Nanobody variants against a bacterial DUF3786 domain-containing protein

Target sequence: MLYNRCSEVDENFWRDLAQADPEDILQRTGVRRNHNALHIPYFNRELVVDQEQRRIFLADAPADEPGFRRCLITLLYLLLIDKSALGPPVSPLELPGATMFFQQSGPHAIPSAPLEERFGRDLPGFLEVGRRLGAETRAGGDAALAFRVFPGLTVEVILWLADDEFPAQVSFTVPAQLHRFWQHDAVLGLLGVVVKELLQADTPAAK

Starting nanobody, numbered sequentially like the target: EVQLVESGGGVVQPGGSLRLSCVASRIKIRYITIAWYRQTPGNQRDWLATIGVMGLIEYADSVKGRFTVSRDNAKNTVYLQMNSLRPEDTALYYCRDVQTDYWGQGTLVTVSS

Predicted starting complex, target first:
Amino acid sequence: MLYNRCSEVDENFWRDLAQADPEDILQRTGVRRNHNALHIPYFNRELVVDQEQRRIFLADAPADEPGFRRCLITLLYLLLIDKSALGPPVSPLELPGATMFFQQSGPHAIPSAPLEERFGRDLPGFLEVGRRLGAETRAGGDAALAFRVFPGLTVEVILWLADDEFPAQVSFTVPAQLHRFWQHDAVLGLLGVVVKELLQADTPAAK
Amino acid sequence: EVQLVESGGGVVQPGGSLRLSCVASRIKIRYITIAWYRQTPGNQRDWLATIGVMGLIEYADSVKGRFTVSRDNAKNTVYLQMNSLRPEDTALYYCRDVQTDYWGQGTLVTVSS
Repeated sequence: MLYNRCSEVDENFWRDLAQADPEDILQRTGVRRNHNALHIPYFNRELVVDQEQRRIFLADAPADEPGFRRCLITLLYLLLIDKSALGPPVSPLELPGATMFFQQSGPHAIPSAPLEERFGRDLPGFLEVGRRLGAETRAGGDAALAFRVFPGLTVEVILWLADDEFPAQVSFTVPAQLHRFWQHDAVLGLLGVVVKELLQADTPAAK
Repeated sequence: EVQLVESGGGVVQPGGSLRLSCVASRIKIRYITIAWYRQTPGNQRDWLATIGVMGLIEYADSVKGRFTVSRDNAKNTVYLQMNSLRPEDTALYYCRDVQTDYWGQGTLVTVSS
């Protein structure tokens, strides 16, 4: 993929944000506005969206800008999501049109494999990164964790541990009706952000 | 209702090139994932390429290396650049928002010697 940095997001998304009614954004998402910035809960942290400078950054680490994917899904959230219209957790594969988009392998594969490889025999490690990211526990699998990526946009990660007969399995949920607001490659991007956050929270240096 | 209109088809010789256009109305192309398909009479529509909102691009093996999809958000248009055309590429070509069941009229490409 060629896109790596927030600055590579098409400037027309920023123009759309500048032209959007700020009160509509606040009503649909419940995010907070403070002077010239939007403040968005992001896991147990906060993203700051500075429309004037066209920057998106973590409030507690402003020199560490999000990459392209995190930046674009943040803009798509602000521009498109109505959290009151999202429904209960469903598999991404249950969203209308999903089976024509998601594949078993390649760039459109649901990104479960890295988590299966890392946590498939390490339940305590899975629960610990959940705690670090502020996840809530859920029923399901050998363990299931709910991660609030943005307000109203919760992703569940459900882990079945490997055993003698079967490899580990990870599955995800997203809110029902997400397809009304986002295309499936943005849903894939969201899952990629969750995977990256879990793996980054697992590093010994991050403790 | 969303409308995607295909154009740019025509008659070309084998080895030639064509650029097809997919112009959106009533929506901004930067918010939708567009796929190209083609169809010959009596057959199912074949998927060719997809370009996503997040910038992921995929091609069917049958066209990889010969066809290129691109997007121009300022013109609200997705393109399919078709090079090294073969008689087997003769078909009606469609672009489509992957999350709807809408199919336009398509644009006809004829590759003949």

All structures and outcomes here were computed, and none was measured.

1. The binder was mutated from Y to R at position 31 (CDR1) and L to V at position 56 (CDR2). Y31 had packed against target F13, D16, L76, L79 and L80 and hydrogen-bonded to D16, while L56 lay on target P107 and H108. Predicted binding was far worse, with no reliable pose. A charge probably suited Y31's largely hydrophobic patch poorly, though neither mutation was isolated.

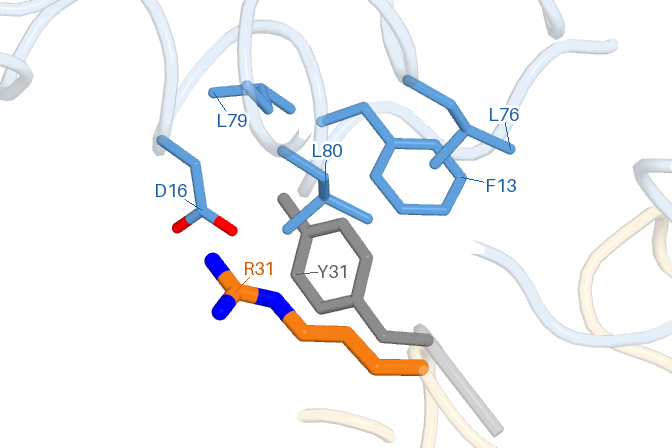
Y to R at position 31 near target F13, D16, L76, L79 and L80, with the old side chain gray, the new one orange and target residues blue. Here and below, any dashes link polar atoms that lie close in one sampled model; the text follows the consensus of the predictions, so the two can differ.

2. This variant changed T to S at position 33 (CDR1) and D to T at position 97 (CDR3). T33 had packed on target Q183 and hydrogen-bonded to Q183 and D185; D97 also bonded to Q183. Modelling placed it above the starting design, and it became the parent sequence. S33 kept both bonds, while T97 made no lasting contact. Removing an acid near target D185 may have helped, but the two effects could not be separated.

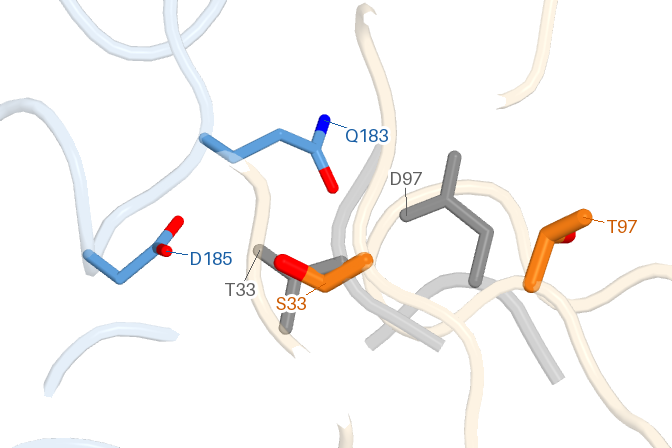
T to S at position 33 and D to T at position 97, with target Q183 and D185.

3. Y to R at position 31 was paired with G to S at position 52 (CDR2). Y31 had covered the target's F13 and leucine patch, and G52 grazed target D185. Predicted affinity dropped sharply, and the model found no convincing complex. R31, shared with variant 1, was the likelier cause.

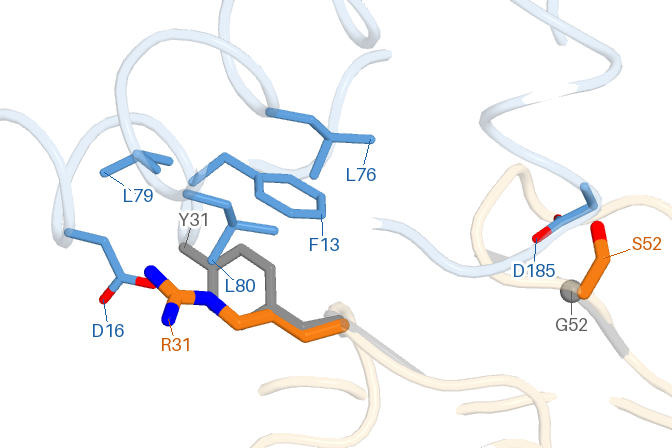
Y to R at position 31 and G to S at position 52, overlaid on the parent's pose, with target F13, D16, L76 and D185.

4. The mutations were Y to K at position 31, on that same patch, and L to I at position 56, against target P107 and H108. With these introduced, computed affinity fell steeply and the pose was uncertain. Lysine could in principle pair with target D16, but probably could not replace the ring's packing.

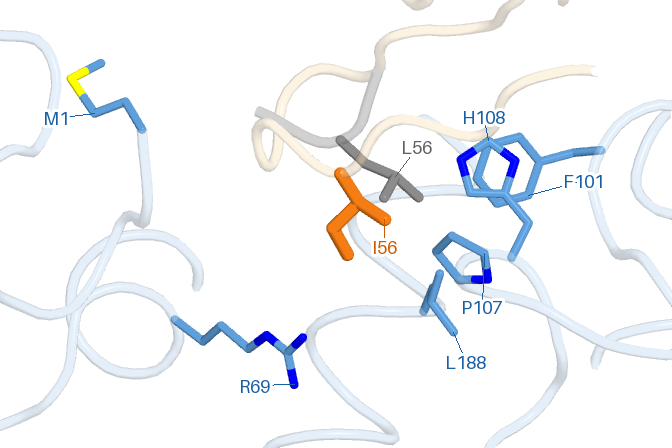
L to I at position 56, with target F101, P107 and H108.

5. This variant combined Y to W at position 31, beside target F13, with M to L at position 54 (CDR2). M54 had packed among target R69, L72, I73, D185 and A186. Predicted binding came out much weaker than for the parent sequence, with no dependable pose. Both residues stayed hydrophobic, so shape may have mattered at either site, as might the lost tyrosine hydroxyl.

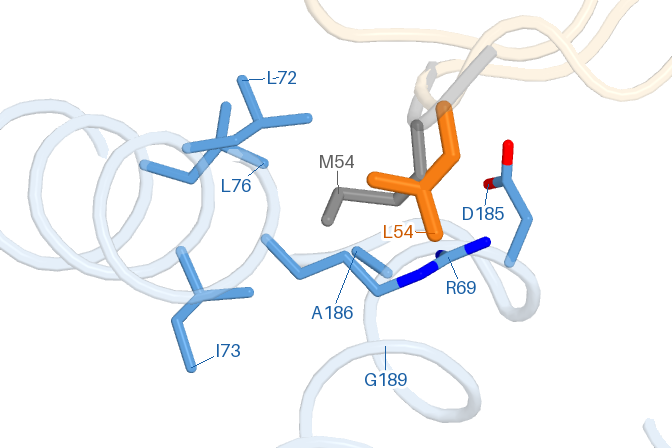
M to L at position 54, with target R69, L72, I73, D185 and A186.

6. The only mutation was L to G at position 56, where leucine had rested on the target's P107 and H108 loop. Predicted binding was better, and the variant became the parent sequence. G56 made no persistent contact, so contacts did not explain the gain; glycine may have let CDR2 settle more easily.

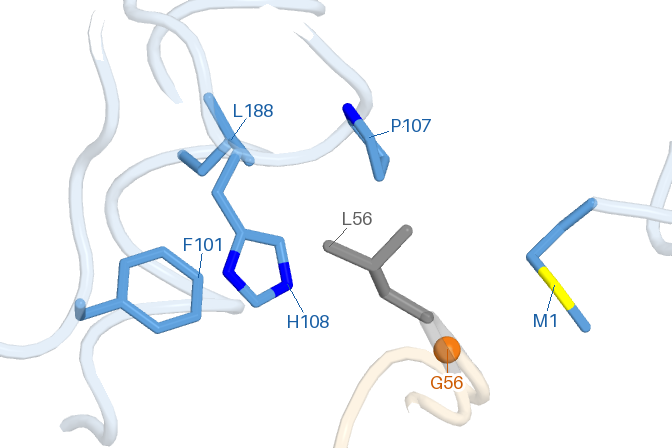
L to G at position 56, with target F101, P107 and H108.

7. Q to N at position 99 (CDR3) shortened a side chain that had packed on target Q183 and H184 and hydrogen-bonded to the backbone of W182 and H184. Modelling placed the variant below the parent sequence. N99 kept only the Q183 packing, and losing the bonds in this model probably accounted for the decline.

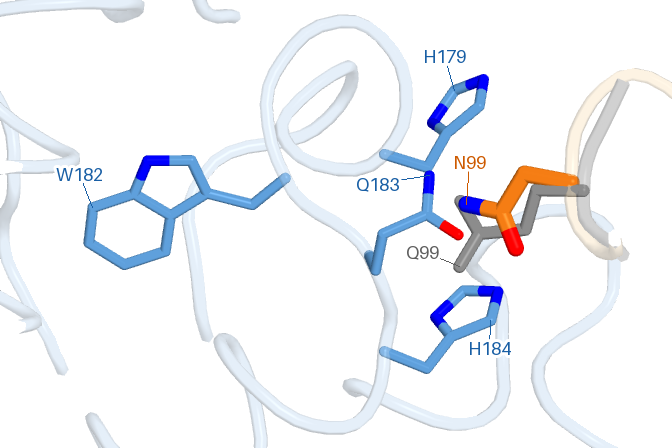
Q to N at position 99, with target H179, W182, Q183 and H184.

8. Y to V at position 31 was combined with E to Y at position 58 (CDR2). Y31 had spanned target F13 and the three leucines, while E58 only brushed target P107 and H108. Predicted affinity went far down, with no trustworthy pose. Valine was probably too small for the patch and could not bond to target D16, though Y58 may have contributed.

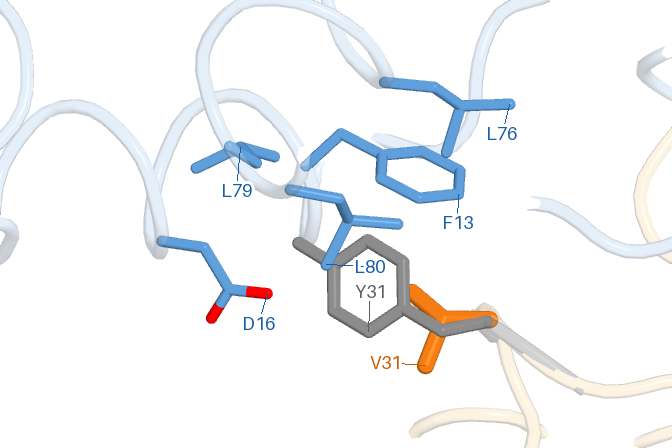
Y to V at position 31, with target F13, D16, L76, L79 and L80.

9. R to Y at position 30 (CDR1) replaced a residue that had packed on target N12 and F13 and formed a salt bridge with D16. Computed affinity held roughly steady, and the parent sequence was kept. Y30 packed on all three and hydrogen-bonded to D16, apparently making up for the lost charge pair.

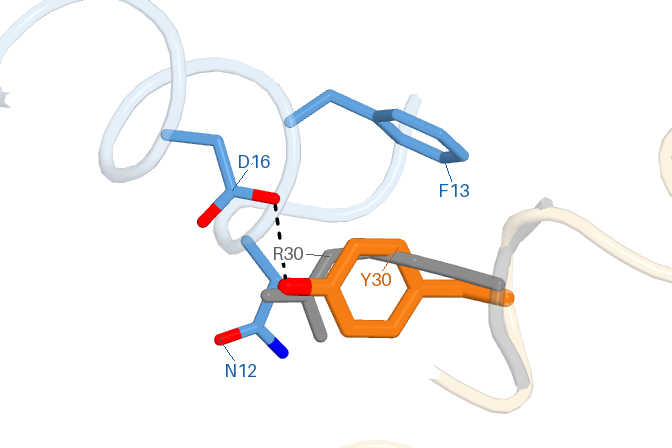
R to Y at position 30, with target N12, F13 and D16.

10. S to H at position 33 enlarged a residue whose backbone had hydrogen-bonded to target Q183. Predicted binding came out weaker than for the parent sequence. H33 kept that bond, added one to target D185 and packed on F101, Q183 and D185. The added contacts did not explain the loss, although the ring may have crowded the site.

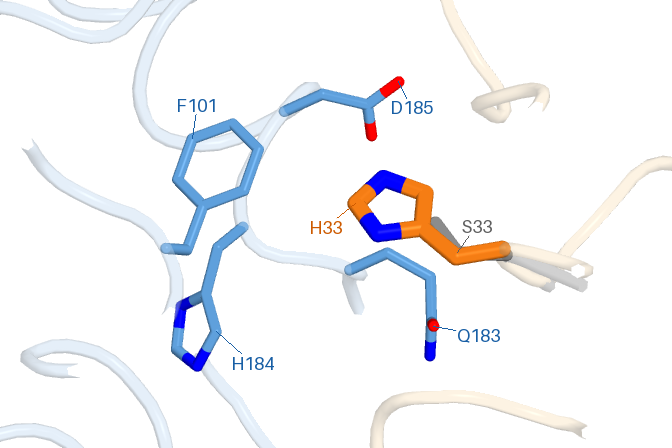
S to H at position 33, with target F101, Q183, H184 and D185.

11. The mutations were M to Q at position 54 and G to L at position 55, both in CDR2. M54 had sat against target L72, I73 and their neighbours, while G55 skimmed target M1, Y3 and D185. Predicted binding was far worse. The pose shifted: Q54 moved to target Y3, V9, D10 and F68, L55 packed on F68, L72 and D185, and binder K28 lost its salt bridge to target D16. A polar residue at 54, bulk at 55 or both probably displaced the loop.

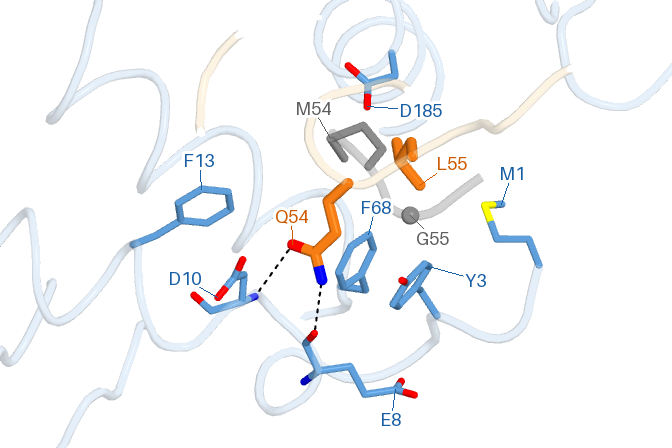
M to Q at position 54 and G to L at position 55, with target Y3, D10, F68 and D185.

12. I to L at position 32 (CDR1) altered a residue that had packed on target Q183. Modelling placed the variant about level with the parent sequence, which was retained. L32 touched Q183 only lightly, suggesting that this packing mattered little.

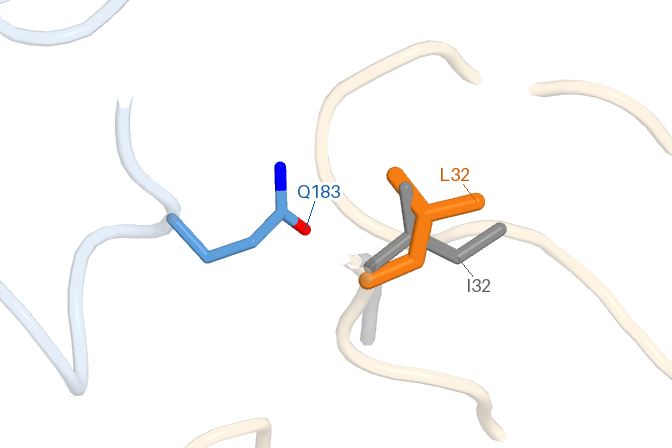
I to L at position 32, with target Q183.

13. R to H at position 30 was paired with Q to N at position 99. R30 had formed a salt bridge with target D16, and Q99 had bonded to the backbone of target W182 and H184. Predicted affinity stayed about flat, and neither mutation was kept. H30 packed on target N12 and F13 and hydrogen-bonded to D16. Unlike in variant 7, N99 bonded to the backbone of target H179, W182 and H184, so asparagine seemed able to serve, but less dependably.

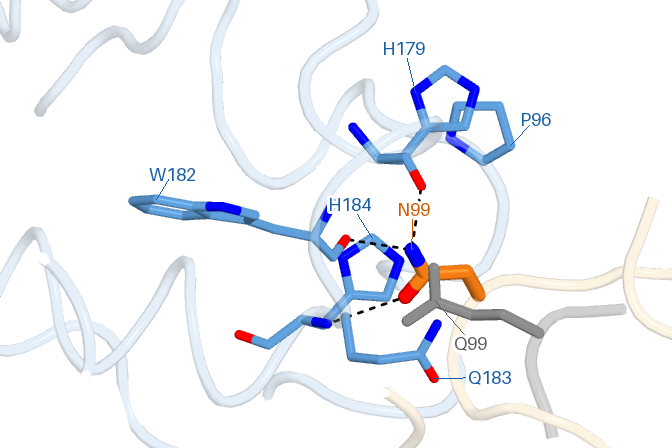
Q to N at position 99, with target H179, W182, Q183 and H184.

14. This variant changed R to Y at position 30, beside target N12, F13 and D16, and G to L at position 52, which had scarcely reached target D185. Computed affinity rose, and this became the parent sequence. Y30 behaved as in variant 9 and L52 packed on D185. Binder S33 regained its bond to target D185, as did E58 to target H108. Since Y30 alone had been neutral, the gain probably came from L52 filling spare room, possibly with help from Y30.

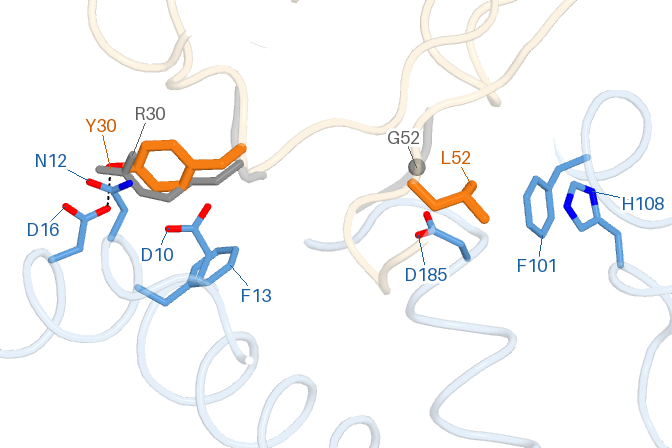
R to Y at position 30 and G to L at position 52, with target N12, F13, D16 and D185.

15. The mutations were Y to N at position 30 and Y to S at position 31. Both tyrosines had packed on target F13 and hydrogen-bonded to D16. Predicted binding came out far weaker than for the parent sequence, with no credible pose. Two small polar residues presumably left the hydrophobic patch uncovered.

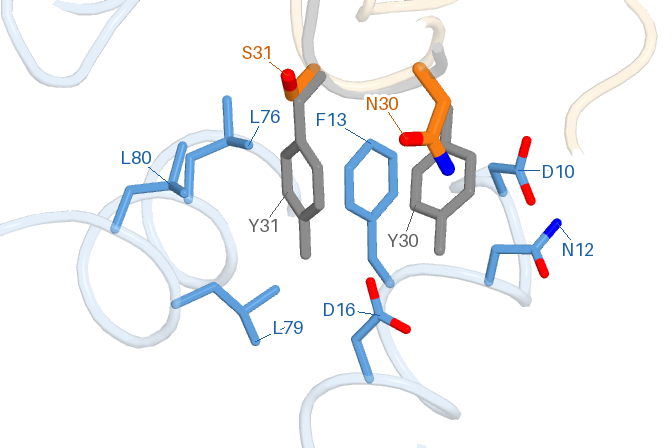
Y to N at position 30 and Y to S at position 31, overlaid on the parent's pose, with target N12, F13, D16 and L76.

16. L to N at position 52 was combined with E to L at position 58. L52 had packed on target D185, and E58 had hydrogen-bonded to target H108. Predicted binding was worse. N52 still touched D185 and bonded to H108, while L58 packed on P107 and H108. Binder V53 lost target L76, and framework R71 lost its salt bridge to target D10, suggesting that one or both mutations had unsettled CDR2.

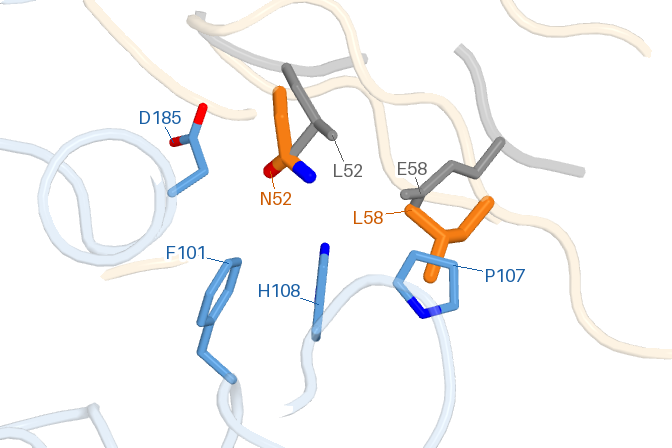
L to N at position 52 and E to L at position 58, with target P107, H108 and D185.

17. The mutations were K to P at position 28 (CDR1), where lysine had formed a salt bridge with target D16, and L to I at position 52, against target D185. Modelling placed the variant below the parent sequence. P28 made no stable contact and I52 still packed on D185, while binder I32 and V53 lost their packing on target Q183 and L76, respectively. The missing salt bridge, proline's rigidity or isoleucine's branching could each have contributed.

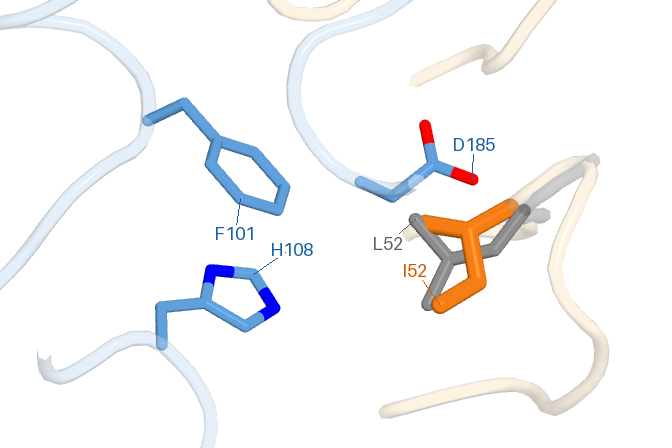
L to I at position 52, with target F101, H108 and D185.

The best design was variant 14, predicted to bind far better than the start and with a confidently modelled interface. It carried R to Y at position 30, T to S at 33, G to L at 52, L to G at 56 and D to T at 97.

Final sequence: EVQLVESGGGVVQPGGSLRLSCVASRIKIYYISIAWYRQTPGNQRDWLATILVMGGIEYADSVKGRFTVSRDNAKNTVYLQMNSLRPEDTALYYCRTVQTDYWGQGTLVTVSS

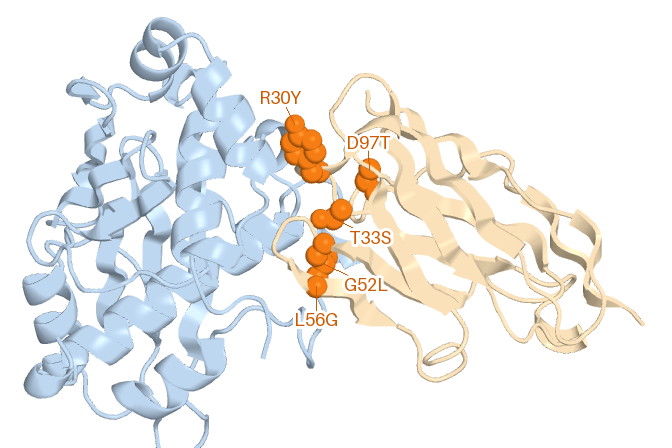
The final complex, with the target pale blue, the binder pale orange and side chains that differ from the start as orange spheres.

Overall, the predictions favored a binder that covered two largely hydrophobic helical patches on the target: Y31 on F13, L76, L79 and L80, and M54 on R69, L72, I73 and A186. Every variant replacing either residue fared far worse, although each also carried a second mutation. Target D16 was served by binder K28, Y31 and a hydrogen-bonding side chain at 30, where Y or R did about equally well.

Around target H179 to D185, the models preferred a small residue at binder position 33, leucine at 52 and glutamine at 99 for bonding to the target backbone. Glycine was favored over leucine at 56, and the uncharged T97 accompanied a gain. The predictions argued against histidine at 33 and, less cleanly, against charged or small residues at 31, a polar 54 with a bulky 55, and giving up K28 or E58.